The target is a YbjN domain-containing protein from Actinomycetota.

Target sequence: MGDDERAALAELITRWANSEHETQEVVLAVDQLPVSKFSDAGPQHRWFIRIRGDEKAVSTIWLTLREQTLHYETQFMPSPEENREQLFEYLLRLNNRLFAMRFAIGDEEAIYLVGQLPLAALDEEELDRIVGSTYAYVEQWFRPAMRIGYESKFKG

Starting minibinder sequence: MNVSFKFVLKVKKMNPKETYDLAIDLLETRESDGWLDYVEYIVNAYGDKLTDEQLDEIYKKMEQ

The predicted pose of the binder on its target:
Amino acid sequence: MGDDERAALAELITRWANSEHETQEVVLAVDQLPVSKFSDAGPQHRWFIRIRGDEKAVSTIWLTLREQTLHYETQFMPSPEENREQLFEYLLRLNNRLFAMRFAIGDEEAIYLVGQLPLAALDEEELDRIVGSTYAYVEQWFRPAMRIGYESKFKG
Amino acid sequence: MNVSFKFVLKVKKMNPKETYDLAIDLLETRESDGWLDYVEYIVNAYGDKLTDEQLDEIYKKMEQ
């Protein structure tokens, strides 16, 4: 995808995210990070969307517009202190129920929900799906996962 | 499960009766490709706010 098309997609994401921040009470904050002029992969655009939930109080969804894909992720929970085998099996089985997204262990050992979308498929409907499904997965599975991985400390 | 943010936020504002009615409407119309995903979301997220009778009816209709 060319630079002009990626710039148009970045404007689309910015406009969509700002509109959700203005209209949706649960969207607590939205921001776009500065574009790097000297990246070897070309300009990168990054946003975060901070959302209030009922089961997990706050989630931050990161969007990164890369050369060929939109990358999206949120930190789901801290690295489990207990029952790690049970928790990882639970999350791996849940991966069969997700759409275009997966539980994964991140660099600092926290558990993330991550996914990628080809830029050719990116539109407002897909942005809405990415944020909606991420929110839904976190709301459905955060507390059950915490009860396993933090059994002695988590009372929710 | 594939659900939109607009749908999630819509259901979040509903009382238990409205939530049940929406689940039944989705099961009876089946007009969108994602109707099962939407019903699954309602059951997973709000099933504990529905009565046993309501849940039994939803599950029976899902099997049809």

Every structure and binding outcome here comes from computation, not measurement.

## Design 1: Positions 2, 4, 5 and 41

The binder changes are Asn2Gln, Ser4Phe, Phe5Lys and Tyr41Val. In the starting binder, our template, Phe5 nestles among target Val27, Ile51, Asp128, Val131 and Gly132, while Tyr41 rests on target Ala136. This variant is predicted to bind far less tightly, with no reliable pose. A charged lysine probably suits the largely nonpolar pocket poorly, though any of the four changes could contribute.

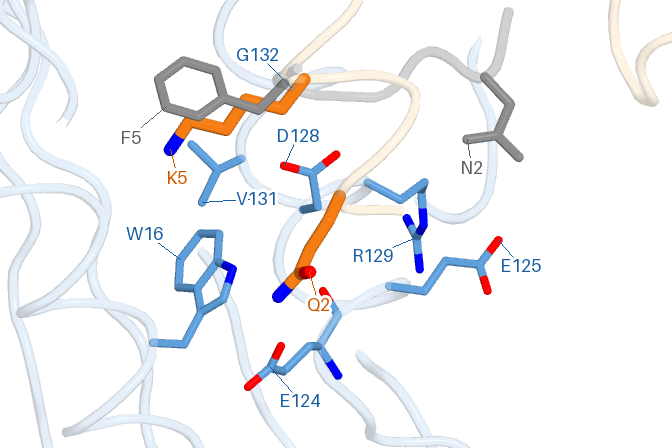
Phe5Lys and Asn2Gln overlaid on the template's pose, with old side chains gray, new ones orange and target residues, including Asp128, Arg129 and Val131, blue. Each close-up shows one of several predicted models, with close polar atoms joined by dashes; some don't hold up in repeat predictions, and the text doesn't count them.

## Design 2: Positions 5, 40, 41 and 44

Phe5Tyr comes with Glu40Lys, Tyr41Phe and Asn44His. Binder Glu40 forms a salt bridge with target Arg97, and Asn44 hydrogen-bonds to target Gln140. Predicted binding weakens sharply, leaving the binder's placement uncertain. Lysine may repel the arginine, and tyrosine's hydroxyl may be awkward to bury.

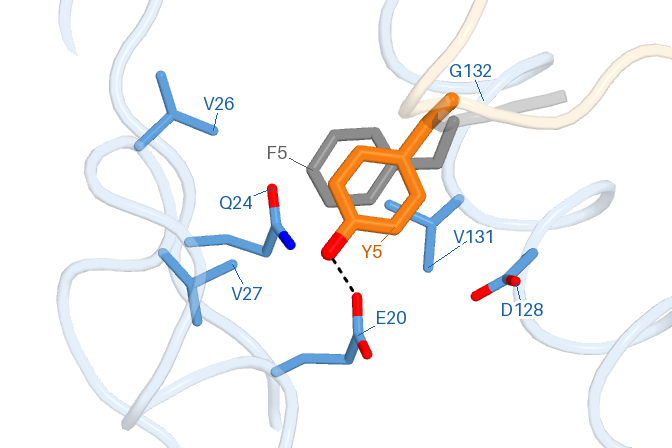
Phe5Tyr with target Val26, Val27, Asp128 and Val131.

## Design 3: Positions 2, 4, 6 and 9

This design combines Asn2Trp, Ser4Asn, Lys6Asn and Leu9Ser. Binder Asn2 lies against target Phe99 and Arg129, Lys6 pairs with target Asp128, and Leu9 touches target Gln24 and Val26. Modeling suggests a large loss of affinity and gives no dependable pose. Removing both a salt bridge and a nonpolar contact is a plausible cause.

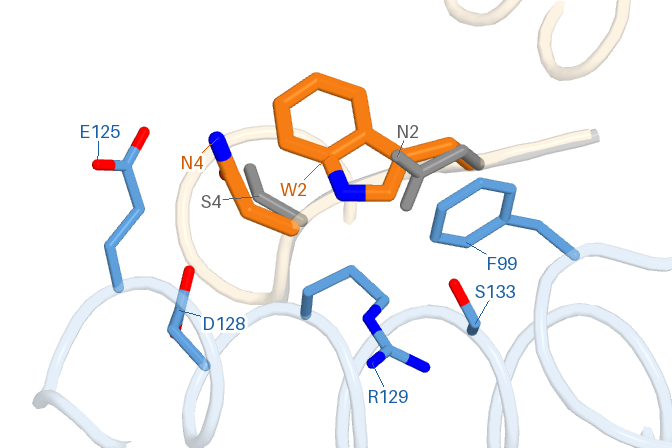
Asn2Trp and Ser4Asn with target Phe99, Asp128 and Arg129.

## Design 4: Positions 1, 3 and 4

Met1Val, Val3Ala and Ser4Ala trim the binder's opening loop. Its Met1 touches target Tyr137 and Gln140, and the backbones of Met1 and Val3 hydrogen-bond to target Arg97 and Ser133, respectively. The binder is expected to hold on far more loosely, without a clear pose. Smaller side chains may leave those backbone bonds poorly supported.

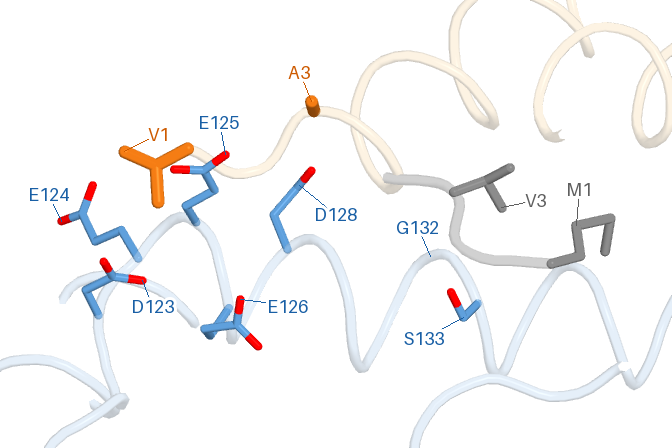
Met1Val and Val3Ala overlaid on the template's pose, with target Asp128, Gly132 and Ser133.

## Design 5: Positions 2 and 9

Asn2Glu replaces the binder residue beside target Phe99 and Arg129, and Leu9Phe the one against target Gln24 and Val26. Together they greatly decrease predicted affinity, and no trustworthy contacts emerge. A nearby arginine does not guarantee that an acid will help: glutamate may sit badly beside Phe99, or the new ring may crowd its neighbors.

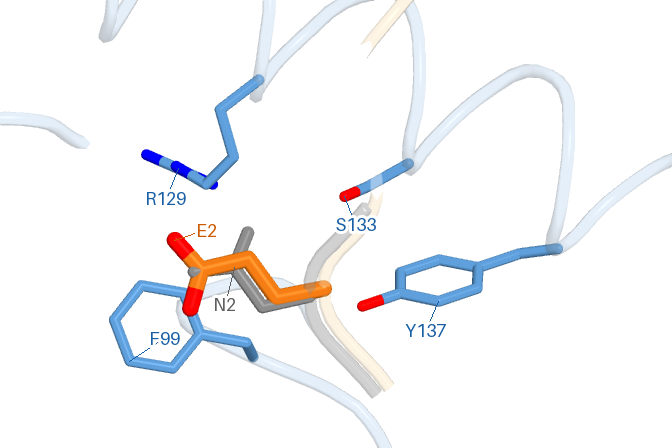
Asn2Glu with target Phe99, Arg129 and Ser133.

## Design 6: Positions 1, 8, 9 and 41

Next come Met1Ile, Val8Leu, Leu9Glu and Tyr41Phe. All four original residues make packing contacts, with binder Val8 leaning on target Tyr135. The variant is predicted to bind much less tightly than the template, and its pose is unresolved. Placing a charge beside target Val26 is one suspect, though the subtler changes in shape could also matter.

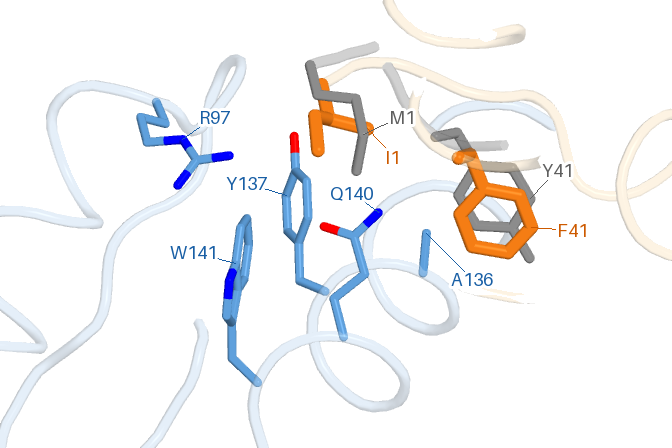
Met1Ile and Tyr41Phe with target Arg97, Ala136, Tyr137 and Gln140.

## Design 7: Positions 5, 6 and 41

Phe5Tyr, Lys6Glu and Tyr41Trp alter the binder's pocket residue, its salt bridge to target Asp128 and its contact with target Ala136. Computed binding is much weaker, with no convincing arrangement of the pair. Glutamate likely turns attraction to Asp128 into repulsion, and the larger aromatics may not fit.

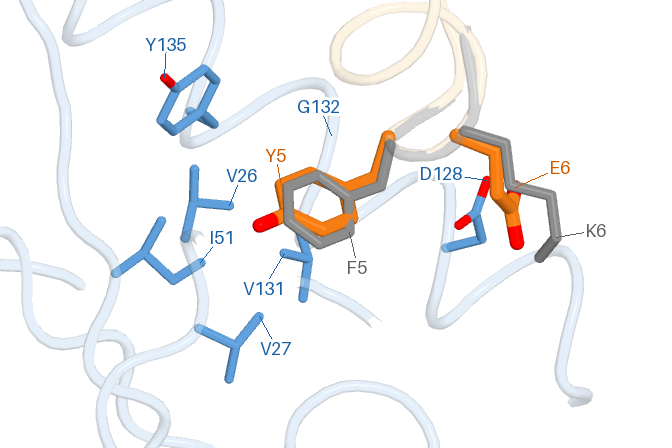
Phe5Tyr and Lys6Glu overlaid on the template's pose, with target Val27, Ile51 and Asp128.

## Design 8: Positions 3, 6 and 41

Val3Ala, Lys6Asn and Tyr41Leu replace binder residues that meet target Ser133, Asp128 and Ala136, respectively. Modeling points to a steep loss of affinity and cannot place the binder reliably. Each side chain shrinks and the lysine's charge disappears, so several small losses may add up.

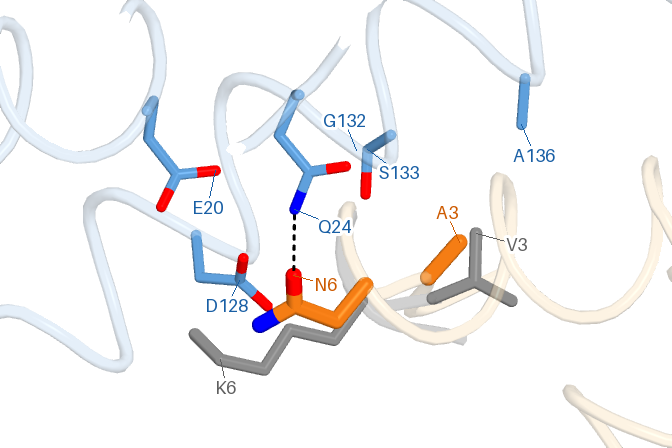
Val3Ala and Lys6Asn with target Asp128, Ser133 and Ala136.

## Design 9: Positions 5, 6 and 8

Phe5Tyr, Lys6His and Val8Pro all fall in the binder's first helix. There, Phe5 and Lys6 make backbone hydrogen bonds to target Asp128, and Val8 touches target Tyr135. The predicted hold is far looser, with no settled pose. Proline lacks a backbone amide hydrogen and could distort this helix, although its effect is not isolated here.

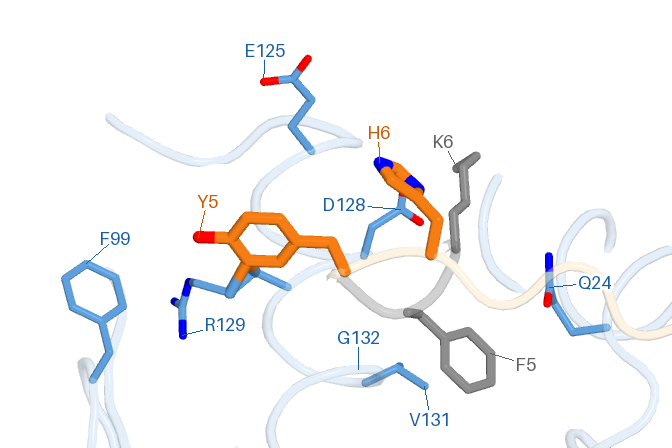
Phe5Tyr and Lys6His with target Gln24, Asp128 and Val131.

## Design 10: Positions 4, 5 and 6

The changes are Ser4Gln, Phe5Ser and Lys6Arg. Binder Ser4 only grazes target Asp128, Arg129 and Gly132, whereas the next two residues engage Asp128 directly. The combination greatly reduces predicted affinity and leaves the new contacts uncertain. Arginine keeps the positive charge, so suspicion falls on serine leaving the phenylalanine's pocket empty.

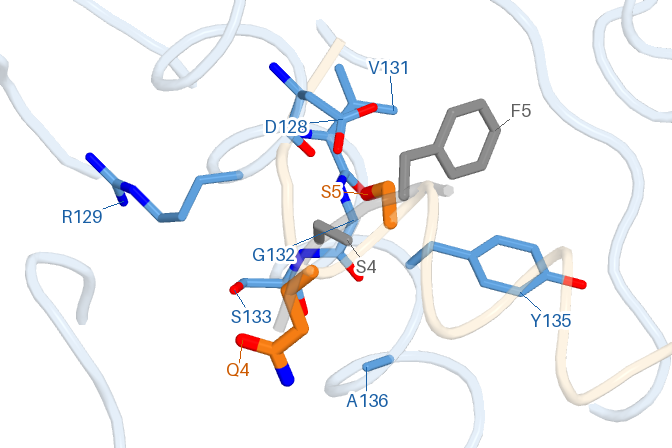
Phe5Ser and Ser4Gln overlaid on the template's pose, with target Asp128, Val131 and Gly132.

## Design 11: Positions 6 and 9

Lys6Tyr replaces the binder's charged partner for target Asp128, and Leu9Val shortens the side chain touching target Gln24 and Val26. This variant is expected to bind far less tightly, and no credible pose appears. Tyrosine cannot form the salt bridge, while valine has less reach and favors helices less, so either could be responsible.

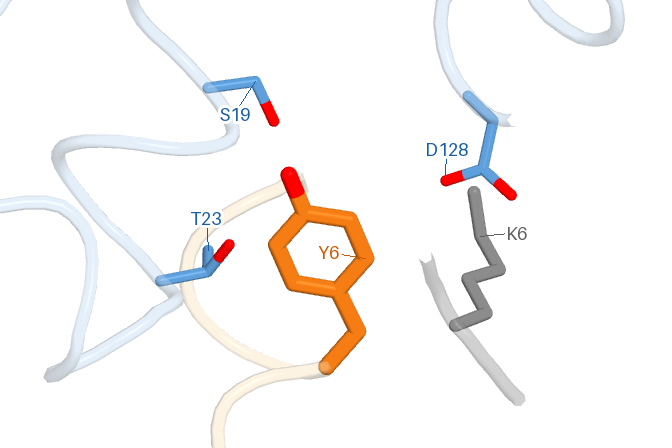
Lys6Tyr overlaid on the template's pose, with target Ser19, Thr23 and Asp128.

## Design 12: Positions 2 and 35

Asn2Tyr changes the loop residue against target Phe99 and Arg129, and Trp35Tyr a third-helix residue with no lasting target contact. Predicted binding improves, and this design becomes the template.

Binder Tyr2 keeps the same partners. Val3 gains packing against target Gly132 and Ala136, and Val8 against Gly132, while Leu9 loses its packing with target Val26 and Asn44 with target Gln140. Tyrosine's ring may suit the phenyl ring and flat arginine group beside it, but the effects of the two changes cannot be separated.

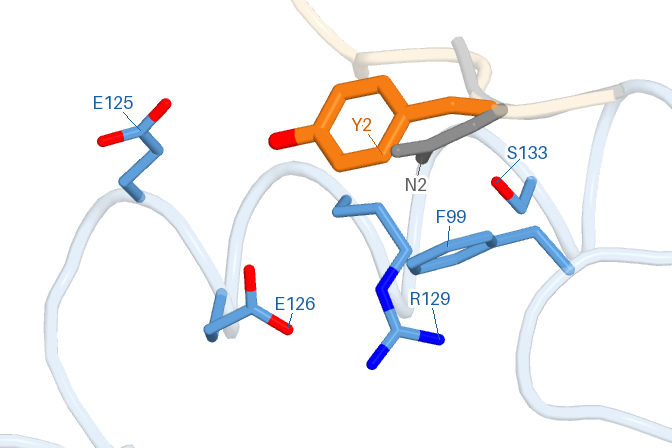
Asn2Tyr with target Phe99, Glu126 and Arg129.

## Design 13: Positions 9, 34, 44 and 59

Leu9Met, Gly34Leu, Asn44Asp and Tyr59Arg come together. In the template, Leu9 touches target Gln24, Asn44 just brushes target Gln140, and the other two make no consistent target contact. Modeling suggests a gain in affinity, so all four carry forward.

Binder Met9 now lies against target Val26 and Tyr135, and Asp44 forms a salt bridge with target Arg97 while resting on Gln140. Binder Phe5 picks up target Gln24, although Val3 and Val8 lose target Gly132 and Lys12 loses a hydrogen bond to Tyr135. Methionine's flexible reach and a second acid at Arg97 are both plausible contributors.

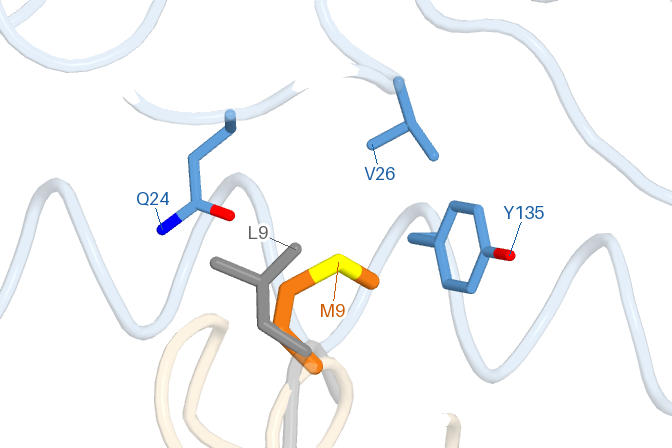
Leu9Met with target Gln24, Val26 and Tyr135.

## Design 14: Positions 19, 38 and 60

Thr19Ile, Tyr38Asp and Lys60Glu sit in the binder's second, third and fourth helices, and none of the old residues consistently touches the target. The binder is predicted to hold on more tightly, making this the new template.

The replacements also stay out of the interface, but binder Val3 gains packing against target Gly132 and Ser133. An indirect effect through fold or charge is possible; the contacts do not reveal the cause.

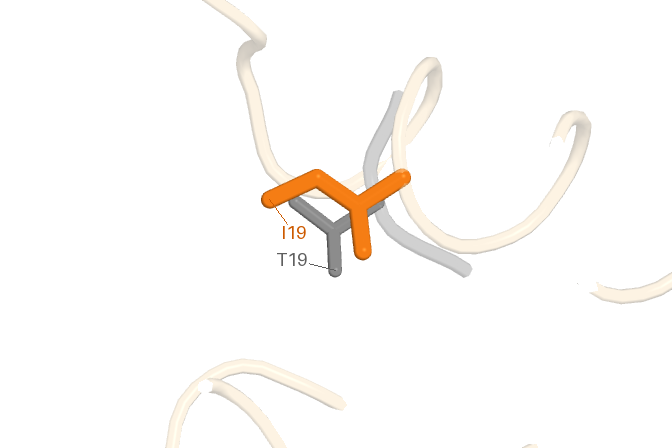
Thr19Ile, with no target residue close enough to be drawn.

## Design 15: Positions 4, 5, 12 and 41

This design makes Ser4Tyr, Phe5Glu, Lys12Arg and Tyr41Ser. Binder Phe5 fills its pocket, Lys12 forms a salt bridge with target Asp54, and Tyr41 covers target Ala136. The variant is predicted to bind far less tightly, with no dependable placement. Glutamate among the target's valines and beside its Asp128 is probably costly, as may be the loss of the ring over Ala136.

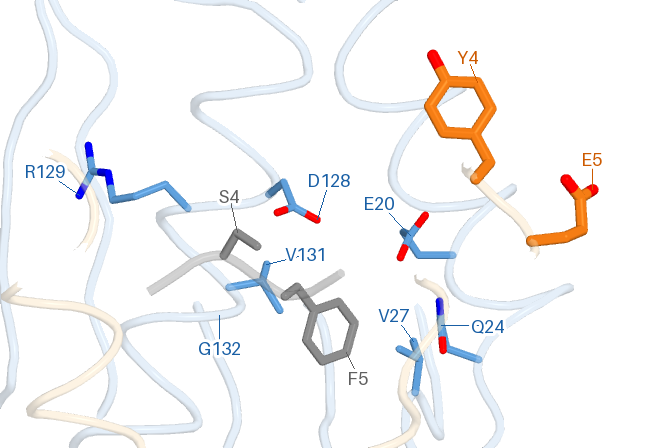
Phe5Glu and Ser4Tyr overlaid on the template's pose, with target Val27, Asp128 and Val131.

## Design 16: Positions 2 and 4

Tyr2Gln removes the binder's ring beside target Phe99 and Arg129, and Ser4Glu replaces a residue that skims target Asp128. Computed binding weakens greatly, and the pose becomes uncertain. Lost aromatic packing, repulsion from Asp128 or crowding at binder position 4 could each explain it.

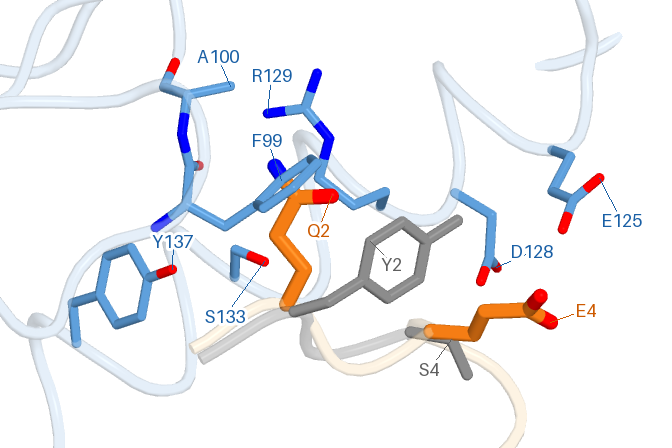
Tyr2Gln and Ser4Glu overlaid on the template's pose, with target Phe99, Asp128 and Arg129.

## Design 17: Positions 2, 3, 5 and 44

Tyr2Trp joins Val3Asp, Phe5Thr and Asp44Tyr. Binder Val3 sits against target Gly132, Ser133 and Ala136, between the contacts of Tyr2 and Phe5, while Asp44 pairs with target Arg97. Modeling indicates a large drop in affinity and yields no reliable contacts. Likely costs include a charge in the valine's place, an underfilled pocket and a missing salt bridge.

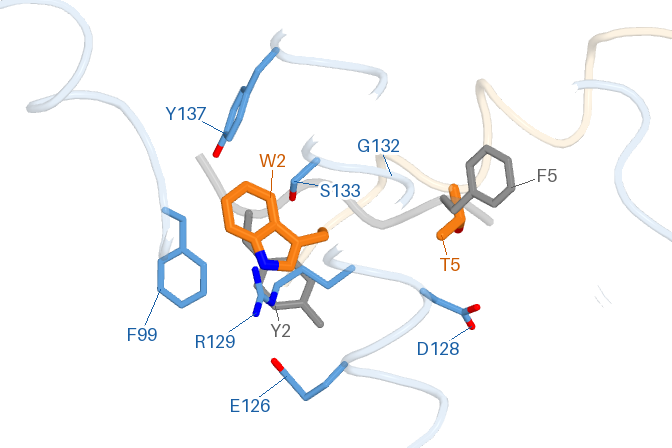
Phe5Thr and Tyr2Trp with target Phe99, Asp128, Arg129 and Gly132.

## Design 18: Positions 5 and 40

Phe5His changes the ring touching target Gln24, Val26, Val27, Asp128, Val131 and Gly132, and Glu40Gln neutralizes a partner of target Arg97. The pair greatly decreases predicted affinity, so the template stays.

Binder His5 keeps the backbone bonds to Asp128 and the packing with Asp128, Val131 and Gly132, but loses the other three partners. Gln40 has no stable target contact. Binder Tyr2 gains a hydrogen bond to target Glu126, while Met1 and Met9 lose their packing against target Tyr137 and Tyr135, respectively. The smaller, more polar ring seems unable to span the pocket, and the lost salt bridge may add to the cost.

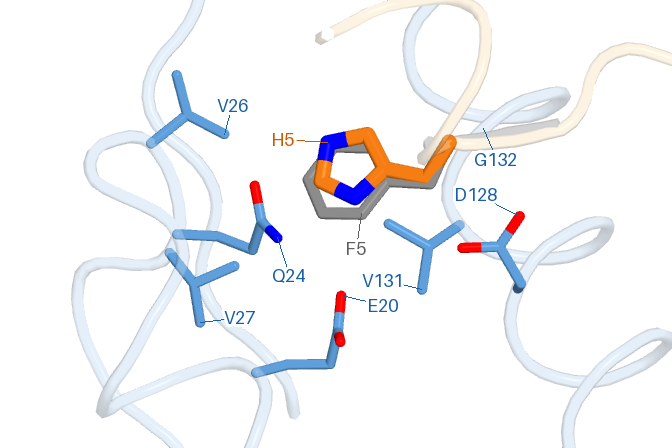
Phe5His with target Gln24, Val26, Val27, Asp128 and Val131.

## What this target wants

The best binder overall is design 14, predicted to bind far better than the start. It carries Asn2Tyr, Leu9Met, Thr19Ile, Gly34Leu, Trp35Tyr, Tyr38Asp, Asn44Asp, Tyr59Arg and Lys60Glu.

Final sequence: MYVSFKFVMKVKKMNPKEIYDLAIDLLETRESDLYLDDVEYIVDAYGDKLTDEQLDEIREKMEQ

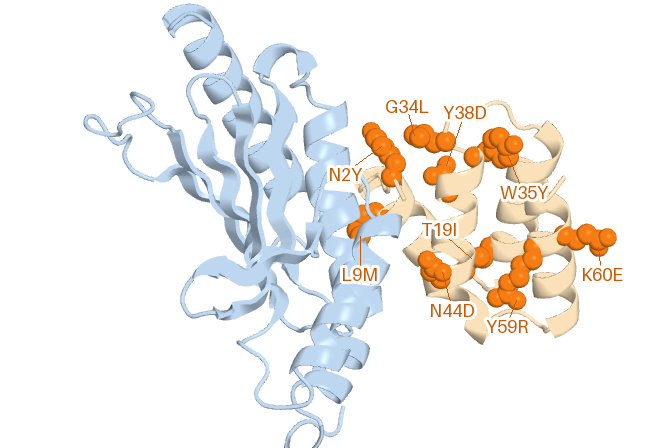
The whole final complex, with the target pale blue, the binder pale orange and side chains that differ from the start as orange spheres.

The predictions favor a binder whose opening loop and first helix lie along the target helix bearing Asp128 to Tyr137, fastened by backbone hydrogen bonds from binder positions 1, 3, 5 and 6. Phenylalanine at position 5 appears central, spanning the pocket around target Val26, Val27 and Val131. Around it, the favored binder has methionine at 1 against target Tyr137, tyrosine at 2 against target Phe99 and Arg129, a compact valine at 3 and a small serine at 4. Nonpolar Val8 and Met9 cover target Tyr135, and Tyr41 covers target Ala136.

Matching charges complete the modeled interface: binder Lys12 meets target Asp54, and acids at 40 and 44 meet target Arg97. Binder Lys6 also looks worth keeping, although only its backbone bond to target Asp128 remains in the final model.

The predictions argue against polar, charged or smaller residues at position 5, and even tyrosine there appears only in much weaker designs. They also disfavor designs that put acids in the opening loop or first helix, or shrink the packing residues. Because every design changes several positions at once, these preferences are inferences from combinations.